Substitutions in a minibinder against a colicin-like protein

The surface this binder covers is mostly helical, with nonpolar and aromatic side chains along its middle and charged ones toward its ends. It belongs to a colicin-like pore-forming protein from Escherichia coli, and the 69-residue minibinder meets it with its second and third helices.

Target sequence: LENAKKSVDVKVTGFPGWRDVQKKLQRQLEAKQAEYSAVENELKNAVSFRDGKAAEVKEAEQKLKEAQDALEKSQIKDAVDTMVGFYQYITEQYGEKYAKIAQDLAEKSKGKKIQGVD

Starting binder sequence: LDELNRALLEAIDRAETTEEAIDTFFAIRRNFLDALDAGAPRAQVRRRRESAYRAIDKILRLIRRDRRS

Predicted structure:
């Protein structure tokens, strides 16, 4: 009799326990959604950082290419200047023979190589 | 054209007198300048540049030899 009365009380009040479970699950869902939002923001920031580093690498690669091109141009200029200086040295040391040859080559070179007969 | 540079390198290596080496250097110099004027590939320009430096070095060695006598 006492157990039957207690069973009826449990039936009448059993649904309030489910309301509390629903509220607990709703709070857990909202907490999980906040966690996902925070992770999403962290990912967005990491992607932005990655993209910034990629841009830095691209800029550094361009600067390296520009430096390599400048070095090659300098090497060509140095070679031309060295040959001019050496030519002047030779004409000073070996005189009129090589000065005359160089002068003849300059005058004849207007569209044709002079010595290529051999 | 690499064949001409190769022949000039052989000629500079075989040169026995300073005059022979200087004559060959003038041909090497012209060959290098022609590559520059033609806009030749960088590798060809580099090879001809190196040939010119080898010729200069050979000439300087021959000049030093001549002065020791």
């Amino acid at each position: 009799l006492e157990n039957a009365k207690k069973s009826v009380d449990v039936k009448v009040t059993g649904f309030p326990g489910w309301r509390d479970v629903q509220k607990k699950l709703q709070r857990q869902l909202e907490a999980k959604q906040a966690e996902y939002s925070a992770v999403e923001n962290e990912l967005k920031n990491a992607v932005s950082f990655r993209d910034g580093k990629a841009a830095e690498v691209k800029e550094a690669e361009q600067k390296l290419k520009e430096a390599q091109d400048a070095l090659e141009k300098s090497q060509i200029k140095d070679a031309v200047d060295t040959m001019v200086g050496f030519y002047q040295y030779i004409t000073e040391q070996y005189g009129e023979k090589y000065a005359k040859i160089a002068q003849d080559l300059a005058e004849k070179s207007k569209g044709k190589k002079i010595q290529g007969v051999d | 054209l690499d064949e001409l540079n190769r022949a000039l390198l052989e000629a500079i290596d075989r040169a026995e007198t300073t005059e022979e080496a200087i004559d060959t250097f003038f041909a090497i110099r012209r060959n290098f300048l022609d590559a520059l004027d033609a806009g030749a590939p960088r590798a060809q320009v580099r090879r001809r540049r190196e040939s010119a430096y080898r010729a200069i070095d050979k000439i300087l060695r021959l000049i030093r030899r001549d002065r020791r006598s």

All structures and outcomes described here are computed predictions, and none has been measured. Each variant is made from the incumbent, the best design so far, and is compared with it.

Does Y53T give this binder better predicted affinity than the starting design has? No, predicted affinity is poorer. Binder Tyr53, in helix 3, rests against target Ala79 and Thr82 and hydrogen-bonds to the Ala79 backbone. Threonine is probably too short to do the same, though the variant cannot be placed reliably on the target. The starting design remains the incumbent.

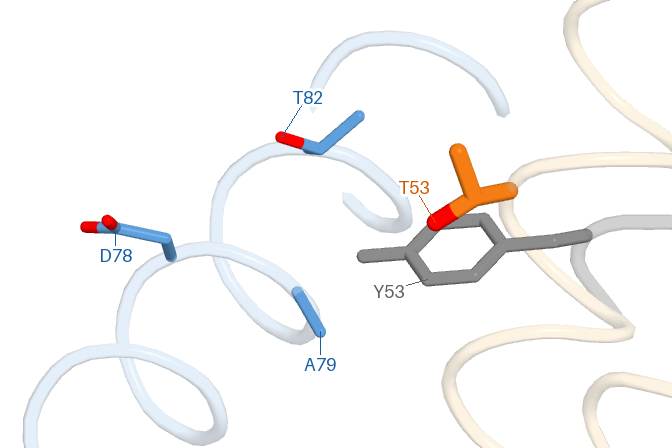
Y53T beside target Asp78, Ala79 and Thr82, with the old side chain gray, the new one orange and target residues blue. These views use one predicted model apiece and draw its polar contacts as dashes; the description keeps to bonds found in a majority of the models.

True or false: with L60M, the binder is no longer predicted to bind as well as the incumbent. False; it is now expected to bind better. In binder helix 3, Leu60 touches target Phe86, while Met60 also reaches Tyr89. The longer, flexible chain seems to suit these rings, even though binder Arg42 now lies near the like charge of target Lys65. L60M is carried forward.

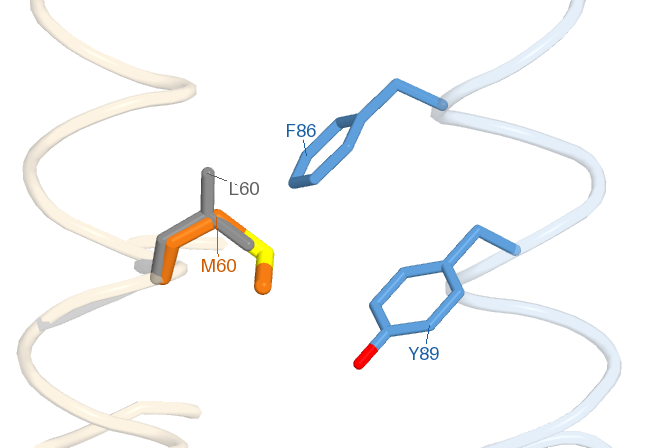
L60M with target Phe86 and Tyr89.

How does the Y53L variant bind in the model, compared with the incumbent? It is predicted to bind more weakly. Leucine only grazes target Thr82, giving up tyrosine's packing and hydrogen bond at Ala79. A new salt bridge from binder Arg42 to target Glu72 does not make up the difference. Together with Y53T, this suggests that the position needs tyrosine's reach, ring or hydroxyl, and Tyr53 stays.

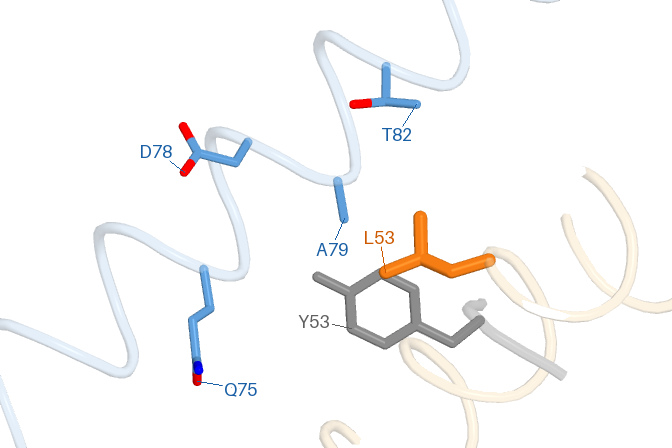
Y53L with target Gln75, Asp78, Ala79 and Thr82.

Is the R67Y variant predicted to be a weaker or stronger partner for the target? Weaker, it appears from the model. Arg67, late in binder helix 3, hydrogen-bonds to target Gln93, whereas tyrosine finds no lasting partner. Binder Tyr53 also loses its bond to the target backbone. These polar losses plausibly explain the result, and arginine is retained.

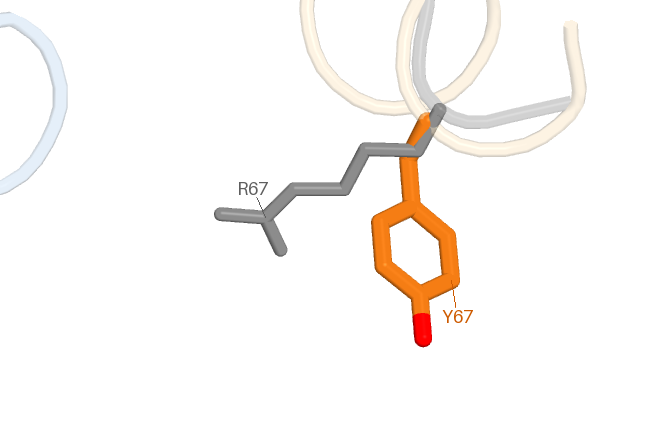
R67Y, with the old binder laid onto the new pose and no target residue near enough to draw.

What change in predicted affinity results from F25V? Predicted affinity falls sharply. Phe25, in binder helix 2, lies against target Met83 and Phe86, and with valine no dependable arrangement emerges. A small, branched side chain probably leaves this nonpolar patch unfilled, and valine is also less suited to a helix. The incumbent stands.

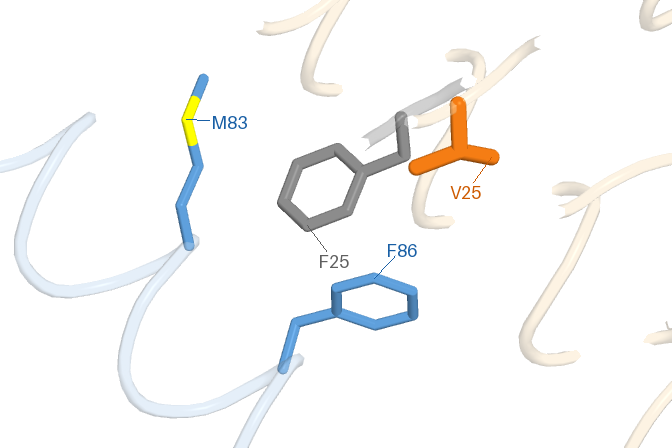
F25V with target Met83 and Phe86.

Do E19Q, F25L, F26I and I56V together give better predicted affinity than the incumbent has? No, predicted affinity is far poorer. In the incumbent, binder Glu19 forms a salt bridge with target Lys97. Binder Phe25 meets target Met83 and Phe86, binder Phe26 meets Tyr87 and Tyr98, and binder Ile56 meets Phe86. The substitutions remove a charge and shrink the nonpolar side chains, and the new placement is uncertain. No single substitution can be blamed, and none is kept.

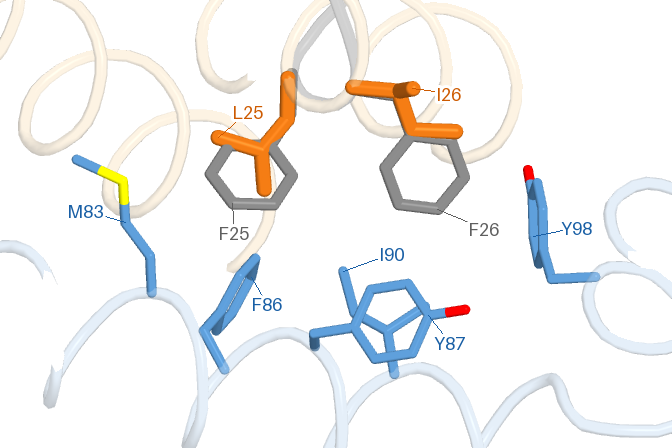
F26I and F25L, laid onto the earlier design's pose, with target Met83, Phe86, Tyr87, Ile90 and Tyr98.

True or false: with M60F, modelled binding falls short of the incumbent's. True, it is predicted to bind less well. Phenylalanine touches target Phe86 and Tyr89 just as methionine does, so the local contacts do not explain the drop. Elsewhere, binder Phe32 leaves target Val80 and binder Arg42 settles against Glu72. A rigid ring may adapt less easily than Met60, which stays.

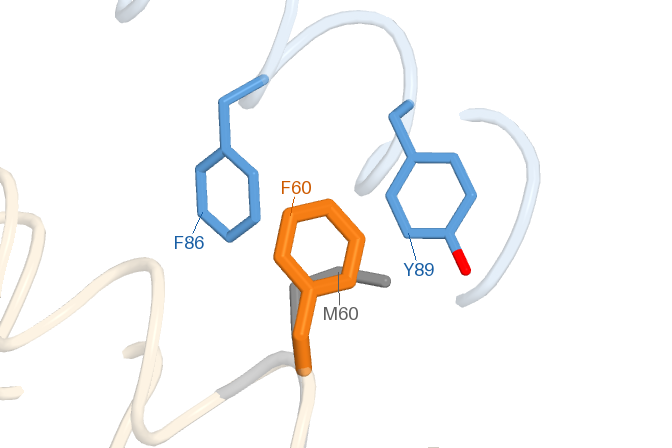
M60F with target Phe86 and Tyr89, the old binder laid onto the new pose.

How is the R49L variant expected to bind, compared with the incumbent? Much more weakly, by the prediction. Arg49, in binder helix 3, forms a salt bridge with target Glu72, hydrogen-bonds to Gln75 and lies along Gln75 and Ala79. Leucine can supply neither polar interaction, which is the likely cause, although its own contacts cannot be trusted. The substitution is dropped.

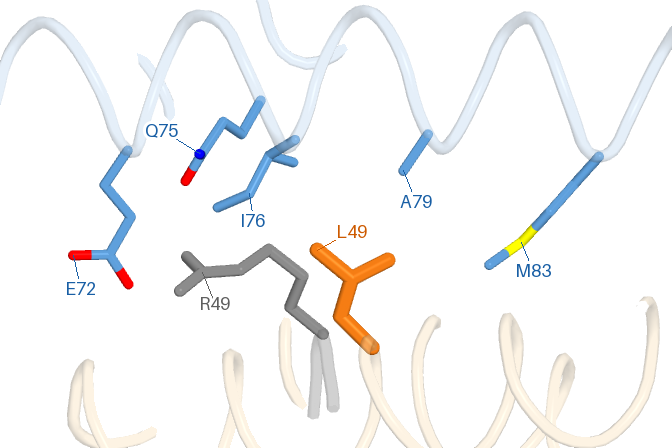
R49L with target Glu72, Gln75, Ile76, Ala79 and Met83.

What does E19P do to predicted affinity? Predicted affinity falls steeply. Glu19, early in binder helix 2, leans on target Lys97 and pairs with its charge, while the proline variant has no reliable placement. Proline removes the charge and constrains the backbone, and either effect could matter. Glu19 remains.

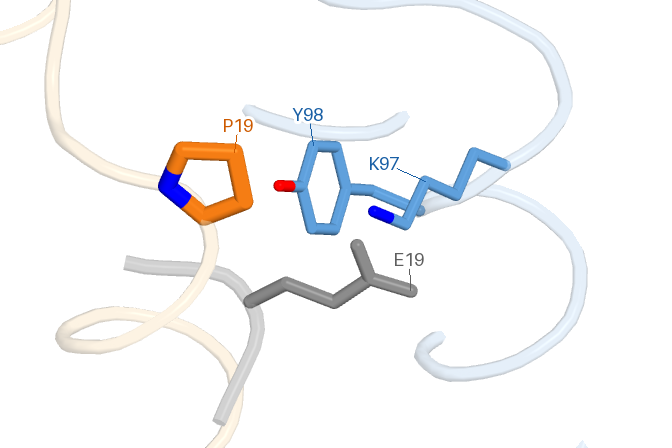
E19P with target Lys97 and Tyr98.

Is the R67F variant a weaker or stronger partner in the model? Weaker, the prediction suggests. The hydrogen bond to target Gln93 gives way to packing against Tyr94, Lys97 and Tyr98, but the binder shifts and its Phe32 loses target Val80. Both aromatic replacements at position 67 fare worse, so the polar link seems more useful than a ring. The incumbent is unchanged.

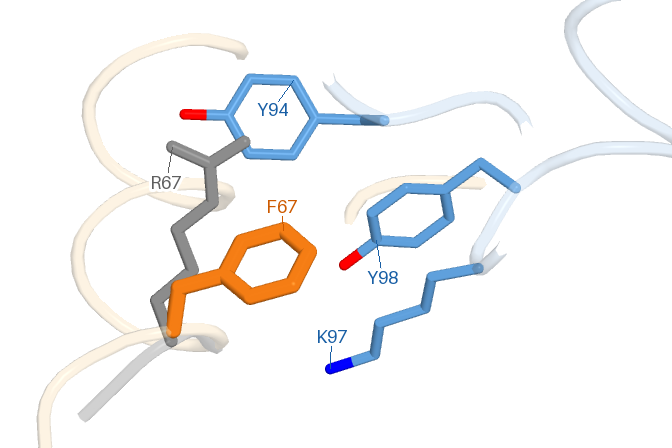
R67F with target Tyr94, Lys97 and Tyr98, the old binder laid onto the new pose.

Does R29S give better predicted affinity than the incumbent has? Yes, predicted affinity is better. Arg29, in binder helix 2, rests on target Met83, whereas serine sits against Tyr87 and hydrogen-bonds to it. Binder Phe25 gains target Tyr87 and Ile90, and binder Phe26 also gains Ile90. The small side chain may let the helix seat more closely. R29S joins L60M in the incumbent.

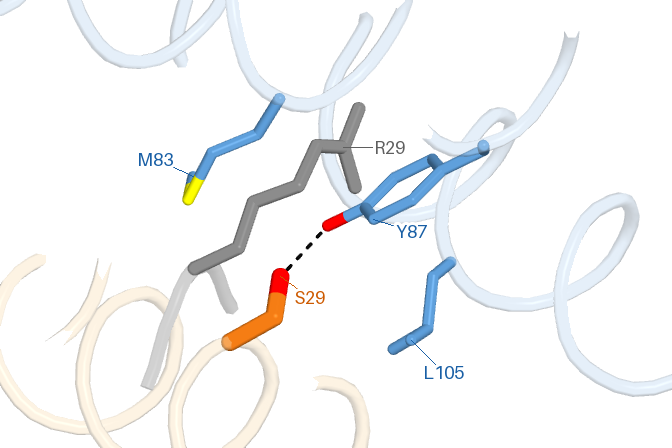
R29S with target Met83, Tyr87 and Leu105.

True or false: with F26M, the binder is no longer expected to bind as well as the incumbent. True, predicted binding is weaker. Binder Phe26 nestles among target Tyr87, Ile90, Tyr98, Ile101, Ala102 and Leu105, of which methionine keeps only Ile101. Binder Phe25, Arg30 and Leu36 also lose contacts. The broad ring apparently fills this hollow better than a slender chain does, and it is retained.

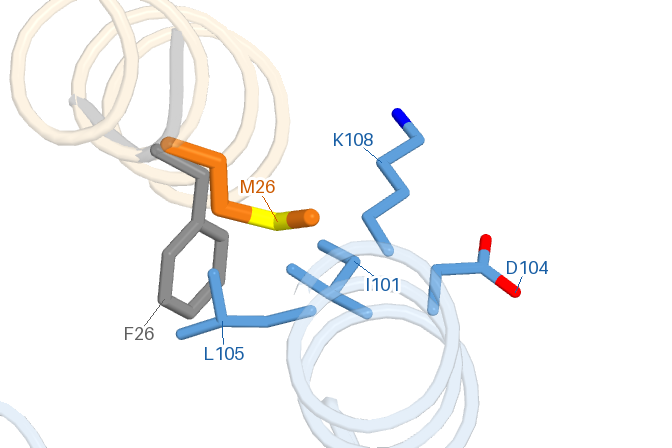
F26M with target Ile101, Asp104, Leu105 and Lys108, the old binder laid onto the new pose.

How does modelled binding compare with the incumbent's when R30W, F32M, L33A and D66E come together? It is predicted to be far weaker. Binder positions 30 and 32 still touch target Leu105 and Met83, respectively, and binder Glu66 hydrogen-bonds to target Tyr94, which Asp66 only brushes. However, Ala33 lacks leucine's contact with target Lys108, and binder Phe26, Leu36 and Ile63 lose target Ile90, Lys112 and Tyr89, respectively. Looser packing is a plausible cause, but it cannot be traced to one substitution. The whole set is discarded.

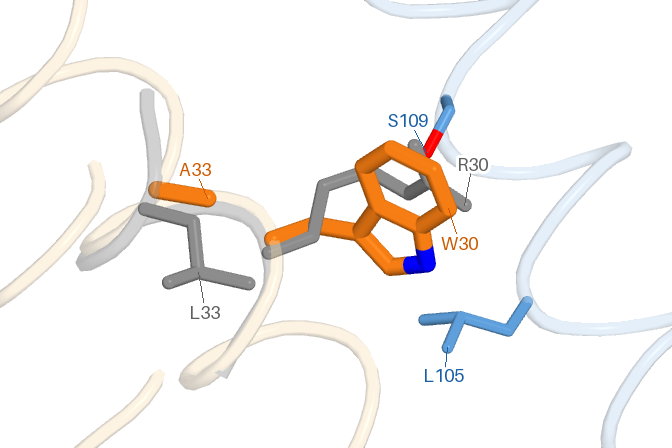
R30W and L33A with target Leu105 and Ser109, the old binder laid onto the new pose.

Is the D37T variant computed to be a weaker or stronger partner? Weaker, as modelled. Asp37, in binder helix 2, forms salt bridges with target Lys108 and Lys112, while neutral threonine merely skims Lys108. Binder Phe25 and Phe26 lose some packing too. A negative charge seems to help anchor the helix against these lysines, and Asp37 stays.

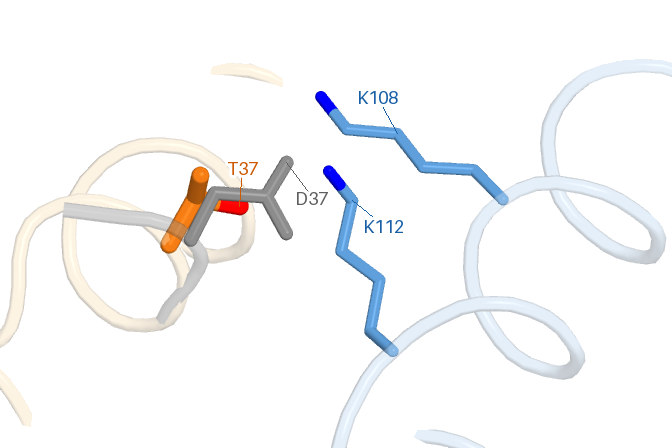
D37T with target Lys108 and Lys112.

What change in predicted affinity follows V45I? Predicted affinity holds roughly steady. Either side chain in binder helix 3 touches target Ile76, and the extra carbon brings no evident benefit, although binder Leu33 gains target Lys112. The incumbent keeps Val45.

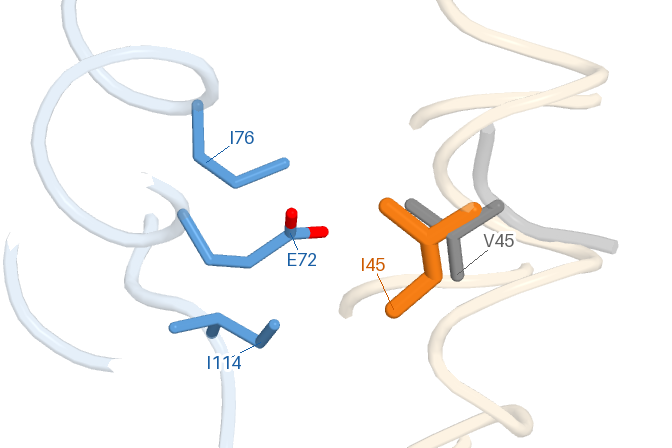
V45I with target Glu72, Ile76 and Ile114.

Do T18S, E19D, A52L and I59T together give better predicted affinity than the incumbent has? Yes, predicted affinity improves. In binder helix 2, Ser18 hydrogen-bonds to target Tyr94, which threonine simply rests on, and Asp19 keeps the salt bridge to target Lys97 while adding a hydrogen bond to Tyr98. In helix 3, Leu52 and Thr59 keep their predecessors' partners, target Met83 and Phe86, respectively. Binder Ser29 and Leu33 also gain Met83. The new bonds to the tyrosines and fuller cover of Met83 may both help, but no substitution is tested alone. All four are carried forward.

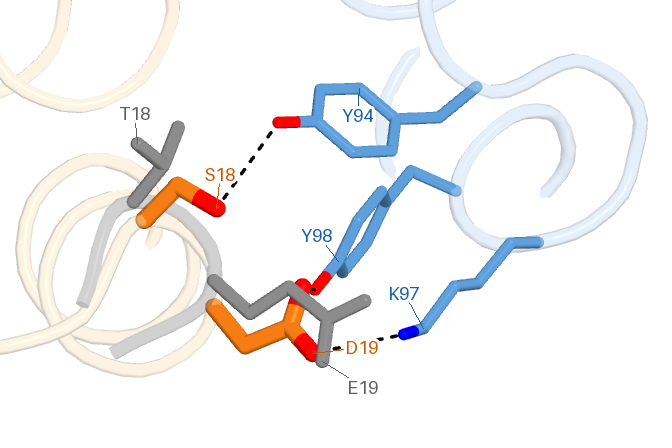
E19D and T18S with target Tyr94, Lys97 and Tyr98.

True or false: with F32Y, predicted binding no longer matches the incumbent's. False; it is expected to bind about as well. Both rings lie on target Ala79 and Met83, and the added hydroxyl finds no bonding partner on the target. Binder Arg46 and Arg49 gain salt bridges to target Glu72 while binder Ser29 loses Met83, with no clear net effect. Phe32 stays.

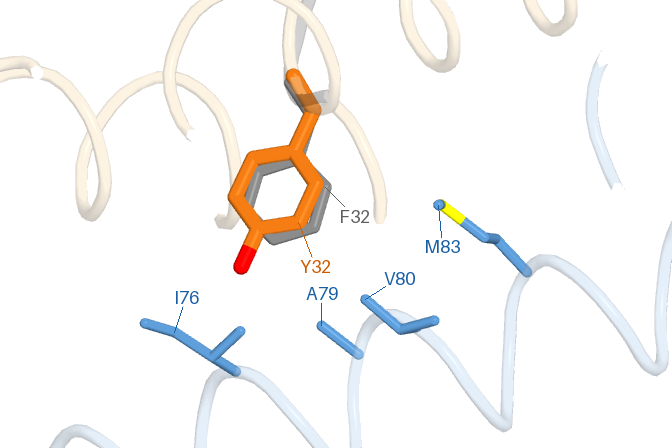
F32Y with target Ile76, Ala79, Val80 and Met83.

The best design overall carries T18S, E19D, R29S, A52L, I59T and L60M. It is predicted to bind far better than the starting design, and its interface is modelled with confidence.

Final binder sequence: LDELNRALLEAIDRAETSDEAIDTFFAISRNFLDALDAGAPRAQVRRRRESLYRAIDKTMRLIRRDRRS

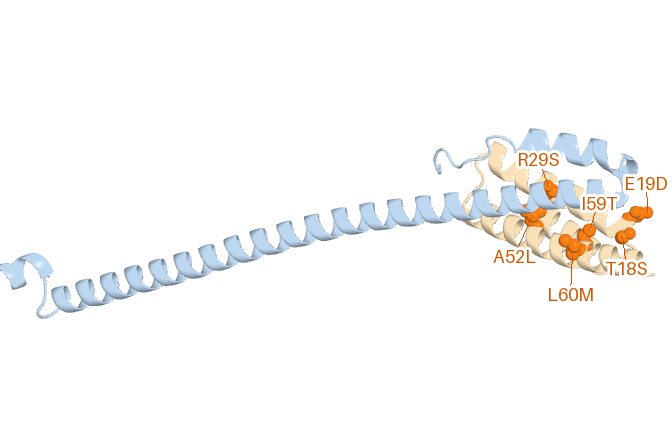
The final complex, with the target pale blue, the binder pale orange and the side chains that differ from the start as orange spheres.

Against this target, the predictions favor a nonpolar center built on binder Phe25 and Phe26, whose rings cover the region around target Phe86, Tyr87 and Ile90. Nearby, they prefer a small, polar serine at binder position 29 and a flexible methionine at 60. Binder position 32 accepts phenylalanine or tyrosine, and 45 accepts valine or isoleucine.

Around that center, they favor matched polar partners: binder Asp37 for target Lys108 and Lys112, binder Arg49 for the region of Glu72 and Gln75, binder Tyr53 for the Ala79 backbone, and binder Arg67 for Gln93. Binder Ser18 and Asp19 appear to suit target Tyr94, Lys97 and Tyr98, though their support comes as a group with binder Leu52 and Thr59. The changes the predictions disfavor in the binder are replacing the central rings or Tyr53 with smaller side chains, removing the charge at 37 or 49, placing proline at 19, and putting an aromatic ring at 60 or 67.